# Mutating a minibinder against a Streptomyces rhodanese domain-containing protein

Target sequence: MPALPRPAGTVAGCVTWYAPTDLPALAEDHPEGAYDAHDPAGFEALLLGGAPAERPDAARDASPVTHAGPQAPPFLILHGTDDVLIPARQSVRLAEALRAAGHEPGLRLLDGGDHLWVGLTDADVEDCFTRTVDFARRRTGGG

Starting minibinder, 71 residues: MKKLLIAQIEVYRKDKKTGKPIGPIYAFIPEPDENSSEEEKKYFKRDMKLLKRIVKALDVKKENYKIIKIN

Co-folded model of the target and the binder:
Amino acid sequence: MPALPRPAGTVAGCVTWYAPTDLPALAEDHPEGAYDAHDPAGFEALLLGGAPAERPDAARDASPVTHAGPQAPPFLILHGTDDVLIPARQSVRLAEALRAAGHEPGLRLLDGGDHLWVGLTDADVEDCFTRTVDFARRRTGGG
Amino acid sequence: MKKLLIAQIEVYRKDKKTGKPIGPIYAFIPEPDENSSEEEKKYFKRDMKLLKRIVKALDVKKENYKIIKIN
């Protein structure tokens, strides 16, 4: 399954930007009636090759939260609070799963941001860039 | 037709303590189509430029940077 992060212990760190992390929970995380887990043409369905509700094992396996075990690498998780495409609770769920497995992930929720950082100030968008680069440099350069 | 771009960036510069590469950096980005507003296209372009800036800032080679399209 391509694309969603799988914490496998083969990498020194992972960064996510406004990512879905718990596909079985997407319907719960959206306002009632705002997400159709049976939609075969939704973005999550494109990822899975079919509607998430009709592929529950694949949806679970594709979800980063499923793989947030003790061997997970350090994470930096960035998400806008007003994201209507992928609710920010998705990133909160990943952080919670990582904490439950004994990690301390970086979680940064950016007030007012929708998907693609729409609604953020230029300074907030630059902050997302800077934090991503700094995280990667600390993991590769020691500091 | 809906398109999904997933930008995955792997950094072959290694963690000094573990020897493992950094990665991936994941961004979940719907690609605009003919029905997309000019505003949607603008924000898509901006975020793709941000990802390219990250690649340059981390000196990531083209073979270690990929964008996966799902149609």
């Amino acid at each position: 399954m391509p694309a969603l992060p799988r914490p496998a212990g083969t990498v020194a760190g992972c960064v996510t930007w406004y990512a879905p992390t718990d596909l079985p929970a997407l319907a719960e995380d959206h306002p009632e009636g705002a997400y159709d887990a049976h939609d075969p043409a939704g973005f999550e369905a494109l990822l899975l090759g079919g509607a998430p509700a009709e592929r529950p094992d694949a949806a679970r396996d594709a979800s980063p939260v499923t793989h947030a075990g003790p061997q997970a690498p350090p994470f930096l998780i960035l998400h806008g609070t007003d994201d209507v495409l992928i609710p920010a609770r998705q990133s909160v769920r990943l952080a919670e799963a990582l904490r439950a497995a004994g990690h301390e992930p970086g979680l940064r929720l950016l007030d007012g941001g929708d998907h693609l950082w729409v609604g953020l100030t230029d300074a907030d968008v630059e902050d997302c860039f800077t934090r991503t680069v700094d995280f990667a440099r600390r993991r590769t350069g020691g500091g | 037709m809906k398109k999904l771009l997933i930008a995955q960036i792997e950094v072959y510069r290694k963690d000094k303590k573990t020897g493992k590469p950094i990665g991936p950096i994941y961004a979940f980005i719907p690609e605009p189509d003919e029905n997309s507003s000019e505003e949607e296209k603008k924000y898509f372009k901006r975020d793709m430029k941000l990802l390219k800036r990250i690649v340059k800032a981390l000196d990531v080679k083209k073979e270690n940077y990929k964008i996966i399209k799902i149609n």

The site centered on a target strand, Cys14 to Trp17, which paired with the binder's second strand through backbone hydrogen bonds. On one side, the binder's helix covered target Trp17 and a largely nonpolar helical face running from Val125 to Thr140. On the other, the binder met target Pro20, Phe43 and Ile86. All structures were modelled, and each change's effect on binding was judged by computation rather than measurement.

## P21L/L50R

This candidate was predicted to be a far worse binder than the starting design, which remained the working design. No reliable pose emerged. Binder Pro21 had made a backbone hydrogen bond to target Ala12, while Leu50 in the binder's helix had rested against target Trp17, Val125 and Phe129. Burying a charge in that nonpolar patch was a plausible cause, although the loop mutation may have contributed.

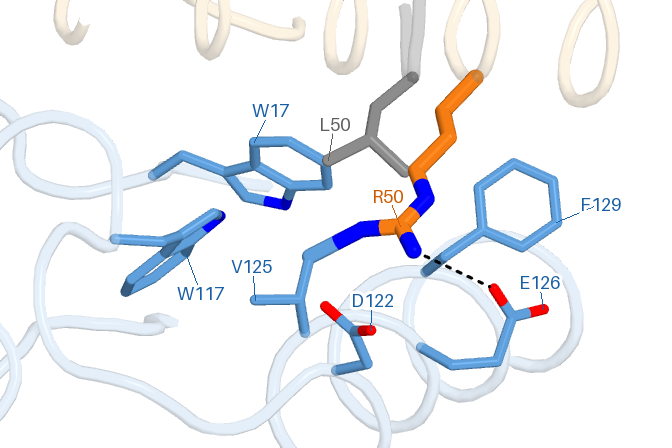
L50R near target Trp17, Val125 and Phe129, with the old side chain gray, the new one orange and target residues blue. Only one of the repeated predictions is pictured each time, with dashes for its possible hydrogen bonds; the text counts only contacts that most of the models share.

## Y26G/A27P/N71Q

Relative to the working design, these mutations weakened the predicted association. Binder Gly26 kept the strand pairing but lost tyrosine's contacts with target Leu4 and Pro5. Binder Pro27 touched target Trp17 and Tyr18, and the terminal Gln71 made no lasting contact. Flexible glycine and conformationally restricted proline both suit β-strands poorly, so they may have destabilized the pairing strand.

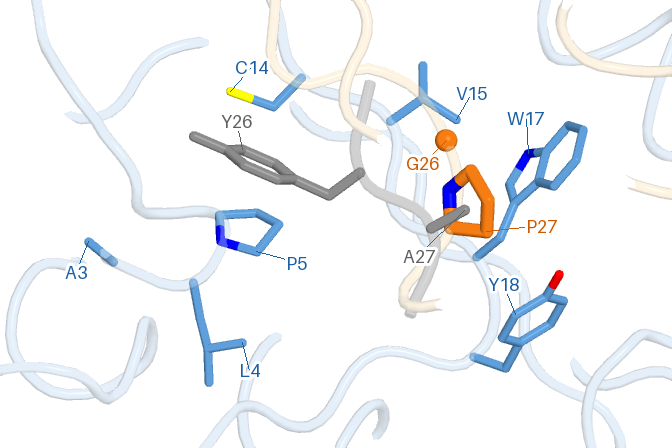
Y26G and A27P beside target Leu4, Pro5, Val15 and Trp17.

## G23P/Y26K

G23P/Y26K was likely a large setback. Proline has no amide hydrogen to donate, and binder position 23 lost its backbone bond to target Gly13. The pose shifted, with binder Lys26 pairing to target Gly13 and Val15 instead of Val15 and Trp17. This slip in strand register probably contributed to the loss.

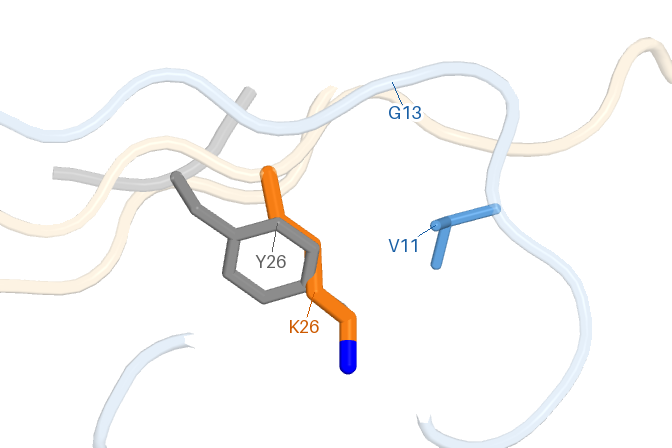
Y26K near target Val11 and Gly13, with the old binder laid onto the new pose.

## I6L/Y26S/R53Y

With these mutations, the complex was expected to form far less readily, and the binder could not be placed reliably. Binder Arg53 had formed a salt bridge with target Glu126, which tyrosine cannot reproduce. Binder Tyr26 had covered target Leu4 and Pro5, whereas Ile6 had only grazed target Leu47. The individual costs could not be separated.

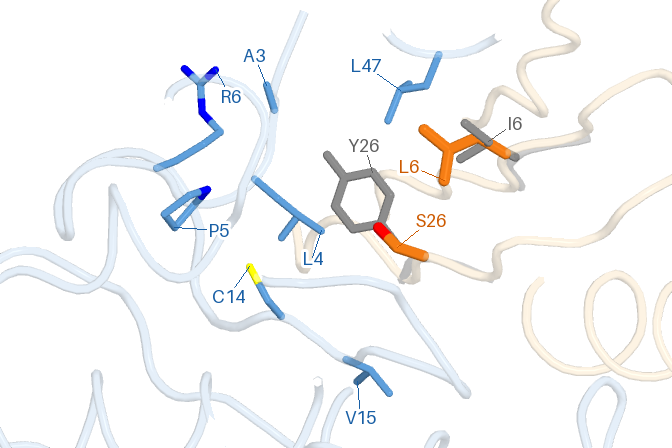
Y26S and I6L with target Leu4, Pro5 and Leu47.

## G23L/D47N

The G23L/D47N variant was a better predicted binder and became the working design. Binder Leu23 exchanged glycine's backbone bond for packing against target Gly13, Phe135, Ala136, Arg139 and Thr140, apparently filling space between the target's strand and helix. In the binder's helix, Asn47 kept the hydrogen bond to target Tyr18 and added one to the backbone of Leu116, consistent with an amide donating where aspartate could only accept. Either mutation, or both, could have supplied the gain.

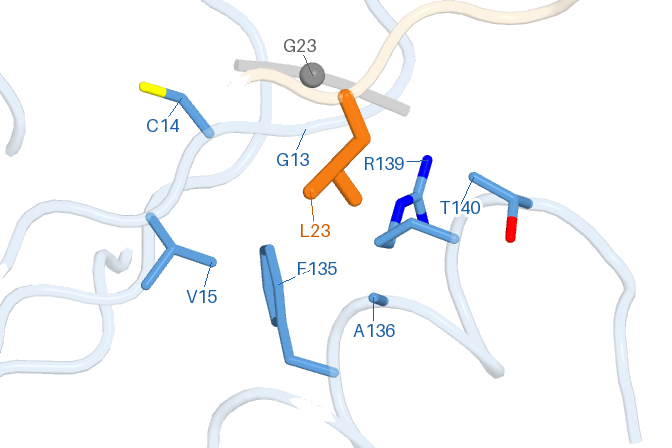
G23L among target Gly13, Phe135, Ala136, Arg139 and Thr140.

## L4Y/I29Y

Compared with the new working design, L4Y/I29Y weakened the computed association. Binder Tyr4 retained contact with target Phe43 but lost Leu47, and binder Tyr29 retained target Leu116 but lost Tyr18. The neighboring binder Phe28 also lost packing against target Ile86 and His115. The larger rings seemed to fit these strand positions less well than aliphatic side chains.

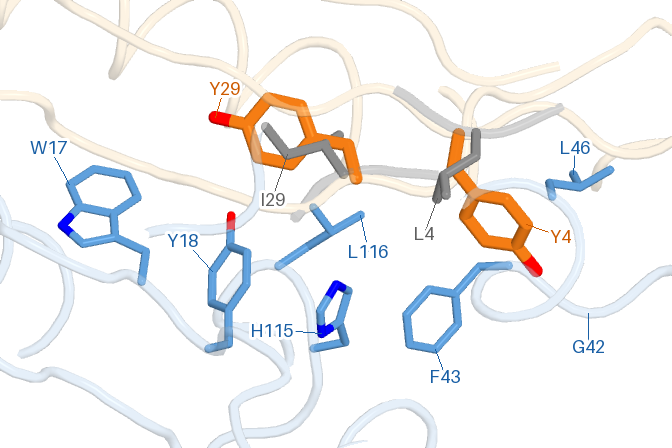
L4Y and I29Y with target Tyr18, Phe43 and Leu116.

## I6V/Y26Q

I6V/Y26Q was likely neutral and was not carried forward. The shorter binder Val6 no longer reached target Leu47. Binder Gln26 gave up contact with target Pro5 and Cys14 but preserved the backbone bonds to Val15 and Trp17. An aromatic ring at position 26 therefore appeared dispensable in this design.

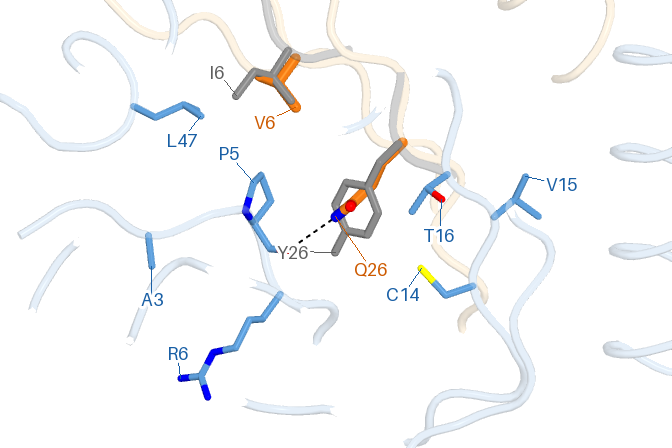
Y26Q and I6V near target Pro5, Cys14 and Leu47.

## Y26F/F28Y

After Y26F/F28Y, the complex was predicted to form more readily, and both mutations entered the working design. Binder Phe26 made the same contacts as tyrosine, suggesting little need for a hydroxyl there. Binder Tyr28 gained a hydrogen bond to target Glu44, stayed against Pro20 and Ile86, and traded packing with Phe43 and His115 for target Leu4. The new bond offered a reasonable explanation, though neither mutation was tested alone.

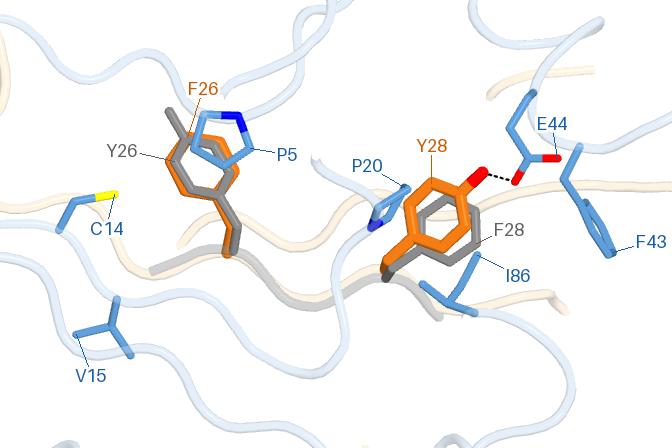
F28Y and Y26F with target Pro5, Pro20, Glu44 and Ile86.

## P24K/R53M

This candidate was modelled as a worse binder than the working design. Binder Pro24 had touched target Val11 and bonded to the backbone of Val15; lysine did neither. Binder Met53 still lay against target Phe129 but, being uncharged, lost the salt bridge to Glu126. Both losses could have mattered.

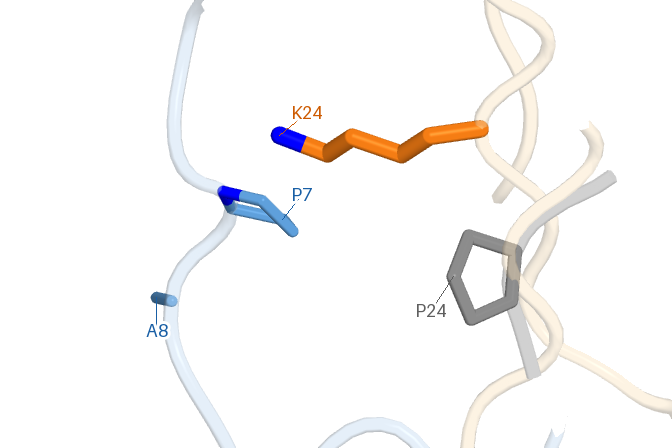
P24K near target Pro7 and Ala8, with the old binder laid onto the new pose.

## I25V/N47G

I25V/N47G weakened the predicted association with the target. Binder Val25 preserved isoleucine's contacts with target Val15 and Thr132, whereas binder Gly47 lost the hydrogen bonds to target Tyr18 and Leu116. Glycine also tends to destabilize helices, making N47G the more probable cause.

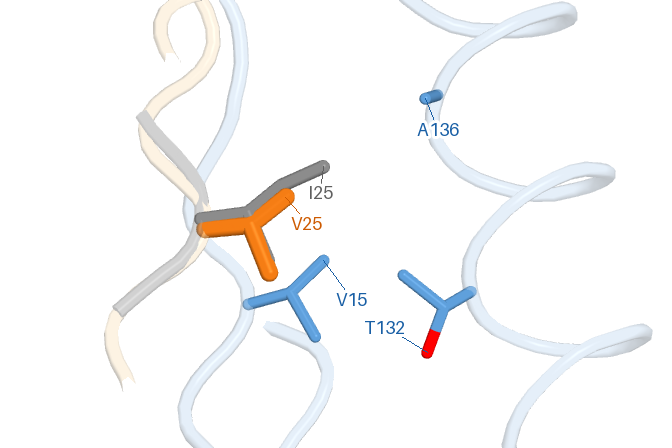
I25V beside target Val15, Thr132 and Ala136.

## K3Y/L4Y/I22W

These mutations were likely a setback. In the binder's loop, Trp22 added contacts with target Pro7, Thr10 and Val11. However, binder Tyr3 found no stable partner, Tyr4 only brushed target Phe43, and binder Tyr28 lost its bond to target Glu44. The added loop contacts apparently did not offset the losses elsewhere.

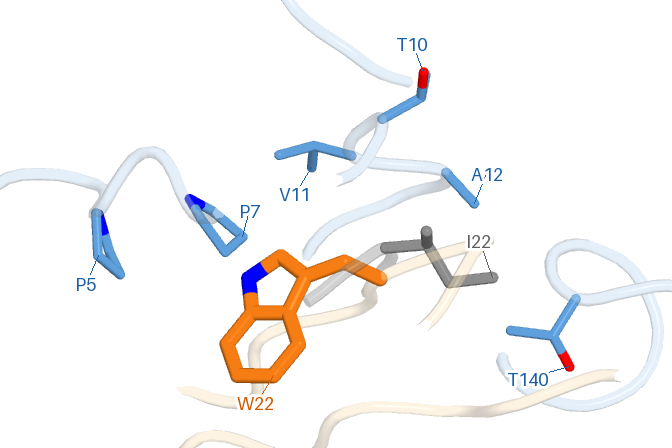
I22W near target Pro7, Thr10, Val11 and Ala12.

## V11I/L50V

With V11I/L50V, the complex was expected to form less readily. Binder Ile11 touched target Thr140 as valine had. Binder Val50 kept contact with target Trp17 but exchanged Val125 for Phe129, and binder Arg46 lost its bond to the backbone of target Leu116. Valine's shorter reach and lower helix propensity may have loosened this region.

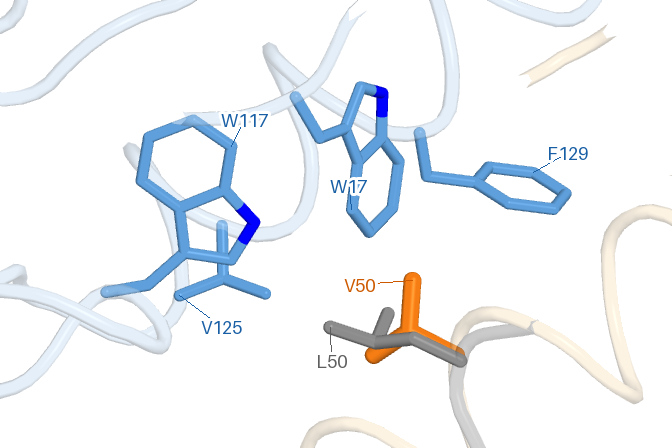
L50V among target Trp17, Val125 and Phe129.

## K2T/A27E

The K2T/A27E variant was predicted to bind far worse than the working design. Binder Thr2 still met target Phe43. Binder Glu27 remained against target Trp17 but lost Tyr18, while the binder's Leu51 and Ile54 lost contact with target Trp17 and Thr132, respectively. A larger, charged side chain probably disrupted the nonpolar packing around that tryptophan.

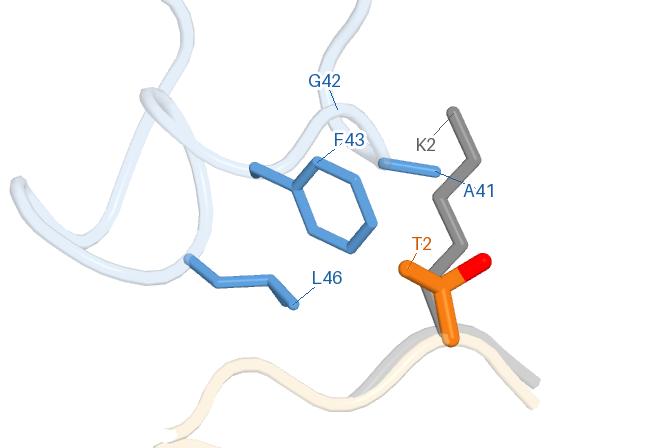
K2T beside target Gly42, Phe43 and Leu46.

## L5I/A7F/Y12P

Relative to the working design, these mutations strengthened the computed association, and all were carried forward. Direct contacts did not explain the gain: binder Ile5 and Phe7 had no persistent target partner, and Pro12 only skimmed target Thr140. Elsewhere, binder Lys14 gained a backbone bond to target Thr140, and binder Lys2 and Leu23 reached target Gly42 and Ala12, respectively. The mutations may have acted through the binder's own packing or loop shape.

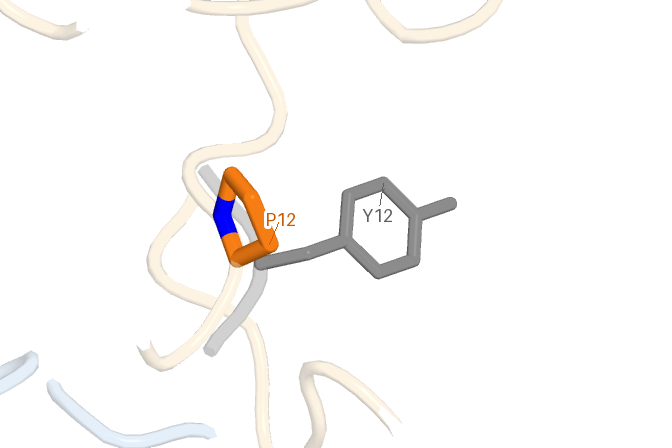
Y12P, with no target residue close enough to be drawn.

## V11Y/L23V

V11Y/L23V was likely a step backward. Binder Tyr11 added contact with target Ala136, but the shorter binder Val23 no longer reached target Arg139 or Thr140. The binder's Arg13 and Lys14 also lost their hold on Thr140, suggesting a looser fit at the end of the target helix.

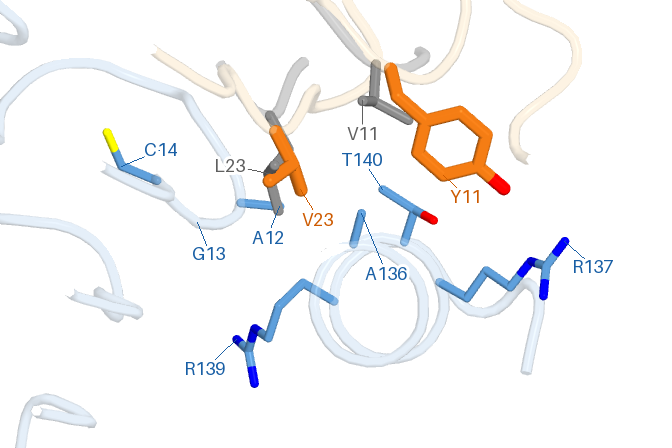
L23V and V11Y near target Ala136, Arg139 and Thr140.

## P21M/L23I

After P21M/L23I, the complex was predicted to form less readily. Binder Ile23 touched the same residues as leucine, but Met21 lost contact with target Val11, and the backbone bond between binder Lys14 and target Thr140 disappeared. Losing proline's rigidity or adding isoleucine's β-branch may have altered the adjoining loop.

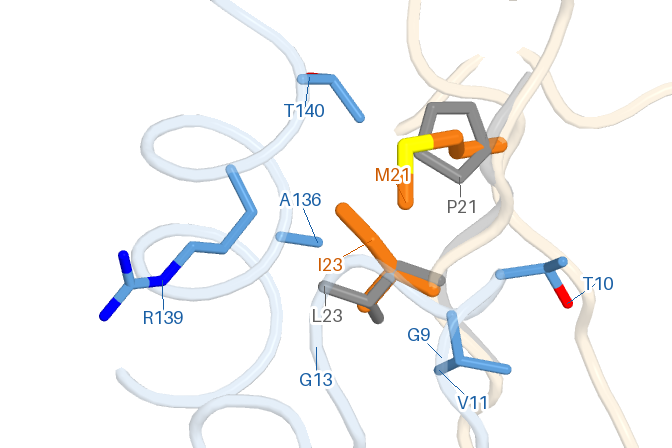
L23I and P21M with target Val11, Gly13, Ala136 and Thr140.

## The resulting design

The best design overall carried L5I/A7F/Y12P/G23L/Y26F/F28Y/D47N. It was predicted to bind far better than the starting design, with a confidently modelled interface.

Final sequence: MKKLIIFQIEVPRKDKKTGKPILPIFAYIPEPDENSSEEEKKYFKRNMKLLKRIVKALDVKKENYKIIKIN

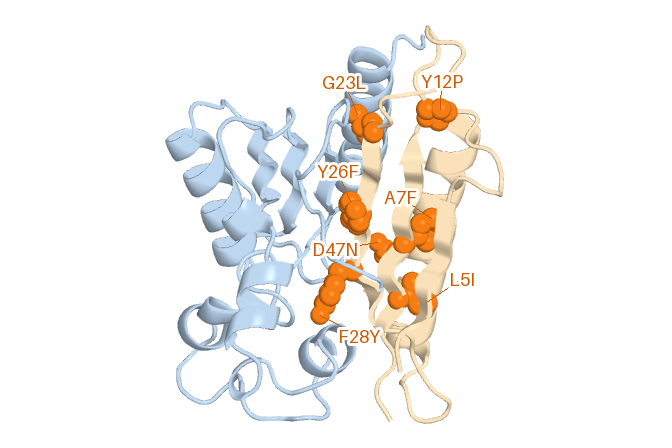
The final complex, with the target pale blue, the binder pale orange and side chains that differ from the start as orange spheres.

## What the target asked of a binder

The predictions favored a binder strand held in register with target Val15 and Trp17. Along it, the preferred binder residues were leucine at 23 to reach the target helix, proline at 24, a small nonpolar residue at 27, tyrosine at 28 to bond with target Glu44, and an aliphatic residue at 29. Position 26 accepted tyrosine, phenylalanine or glutamine with its backbone bonds intact.

In the binder's helix, they favored Asn47 for hydrogen bonding to target Tyr18 and Leu116, Leu50 for covering target Trp17, and Arg53 for pairing with target Glu126. The best design also had a loop that bonded to the backbone of target Thr140.

The changes to avoid, by these predictions, were charges at binder positions 27 and 50, new prolines or glycines in the pairing strand, tyrosine at 4 or 29, and shorter side chains at 23, 47 and 50. Because every candidate combined mutations, each single-position preference remained an inference.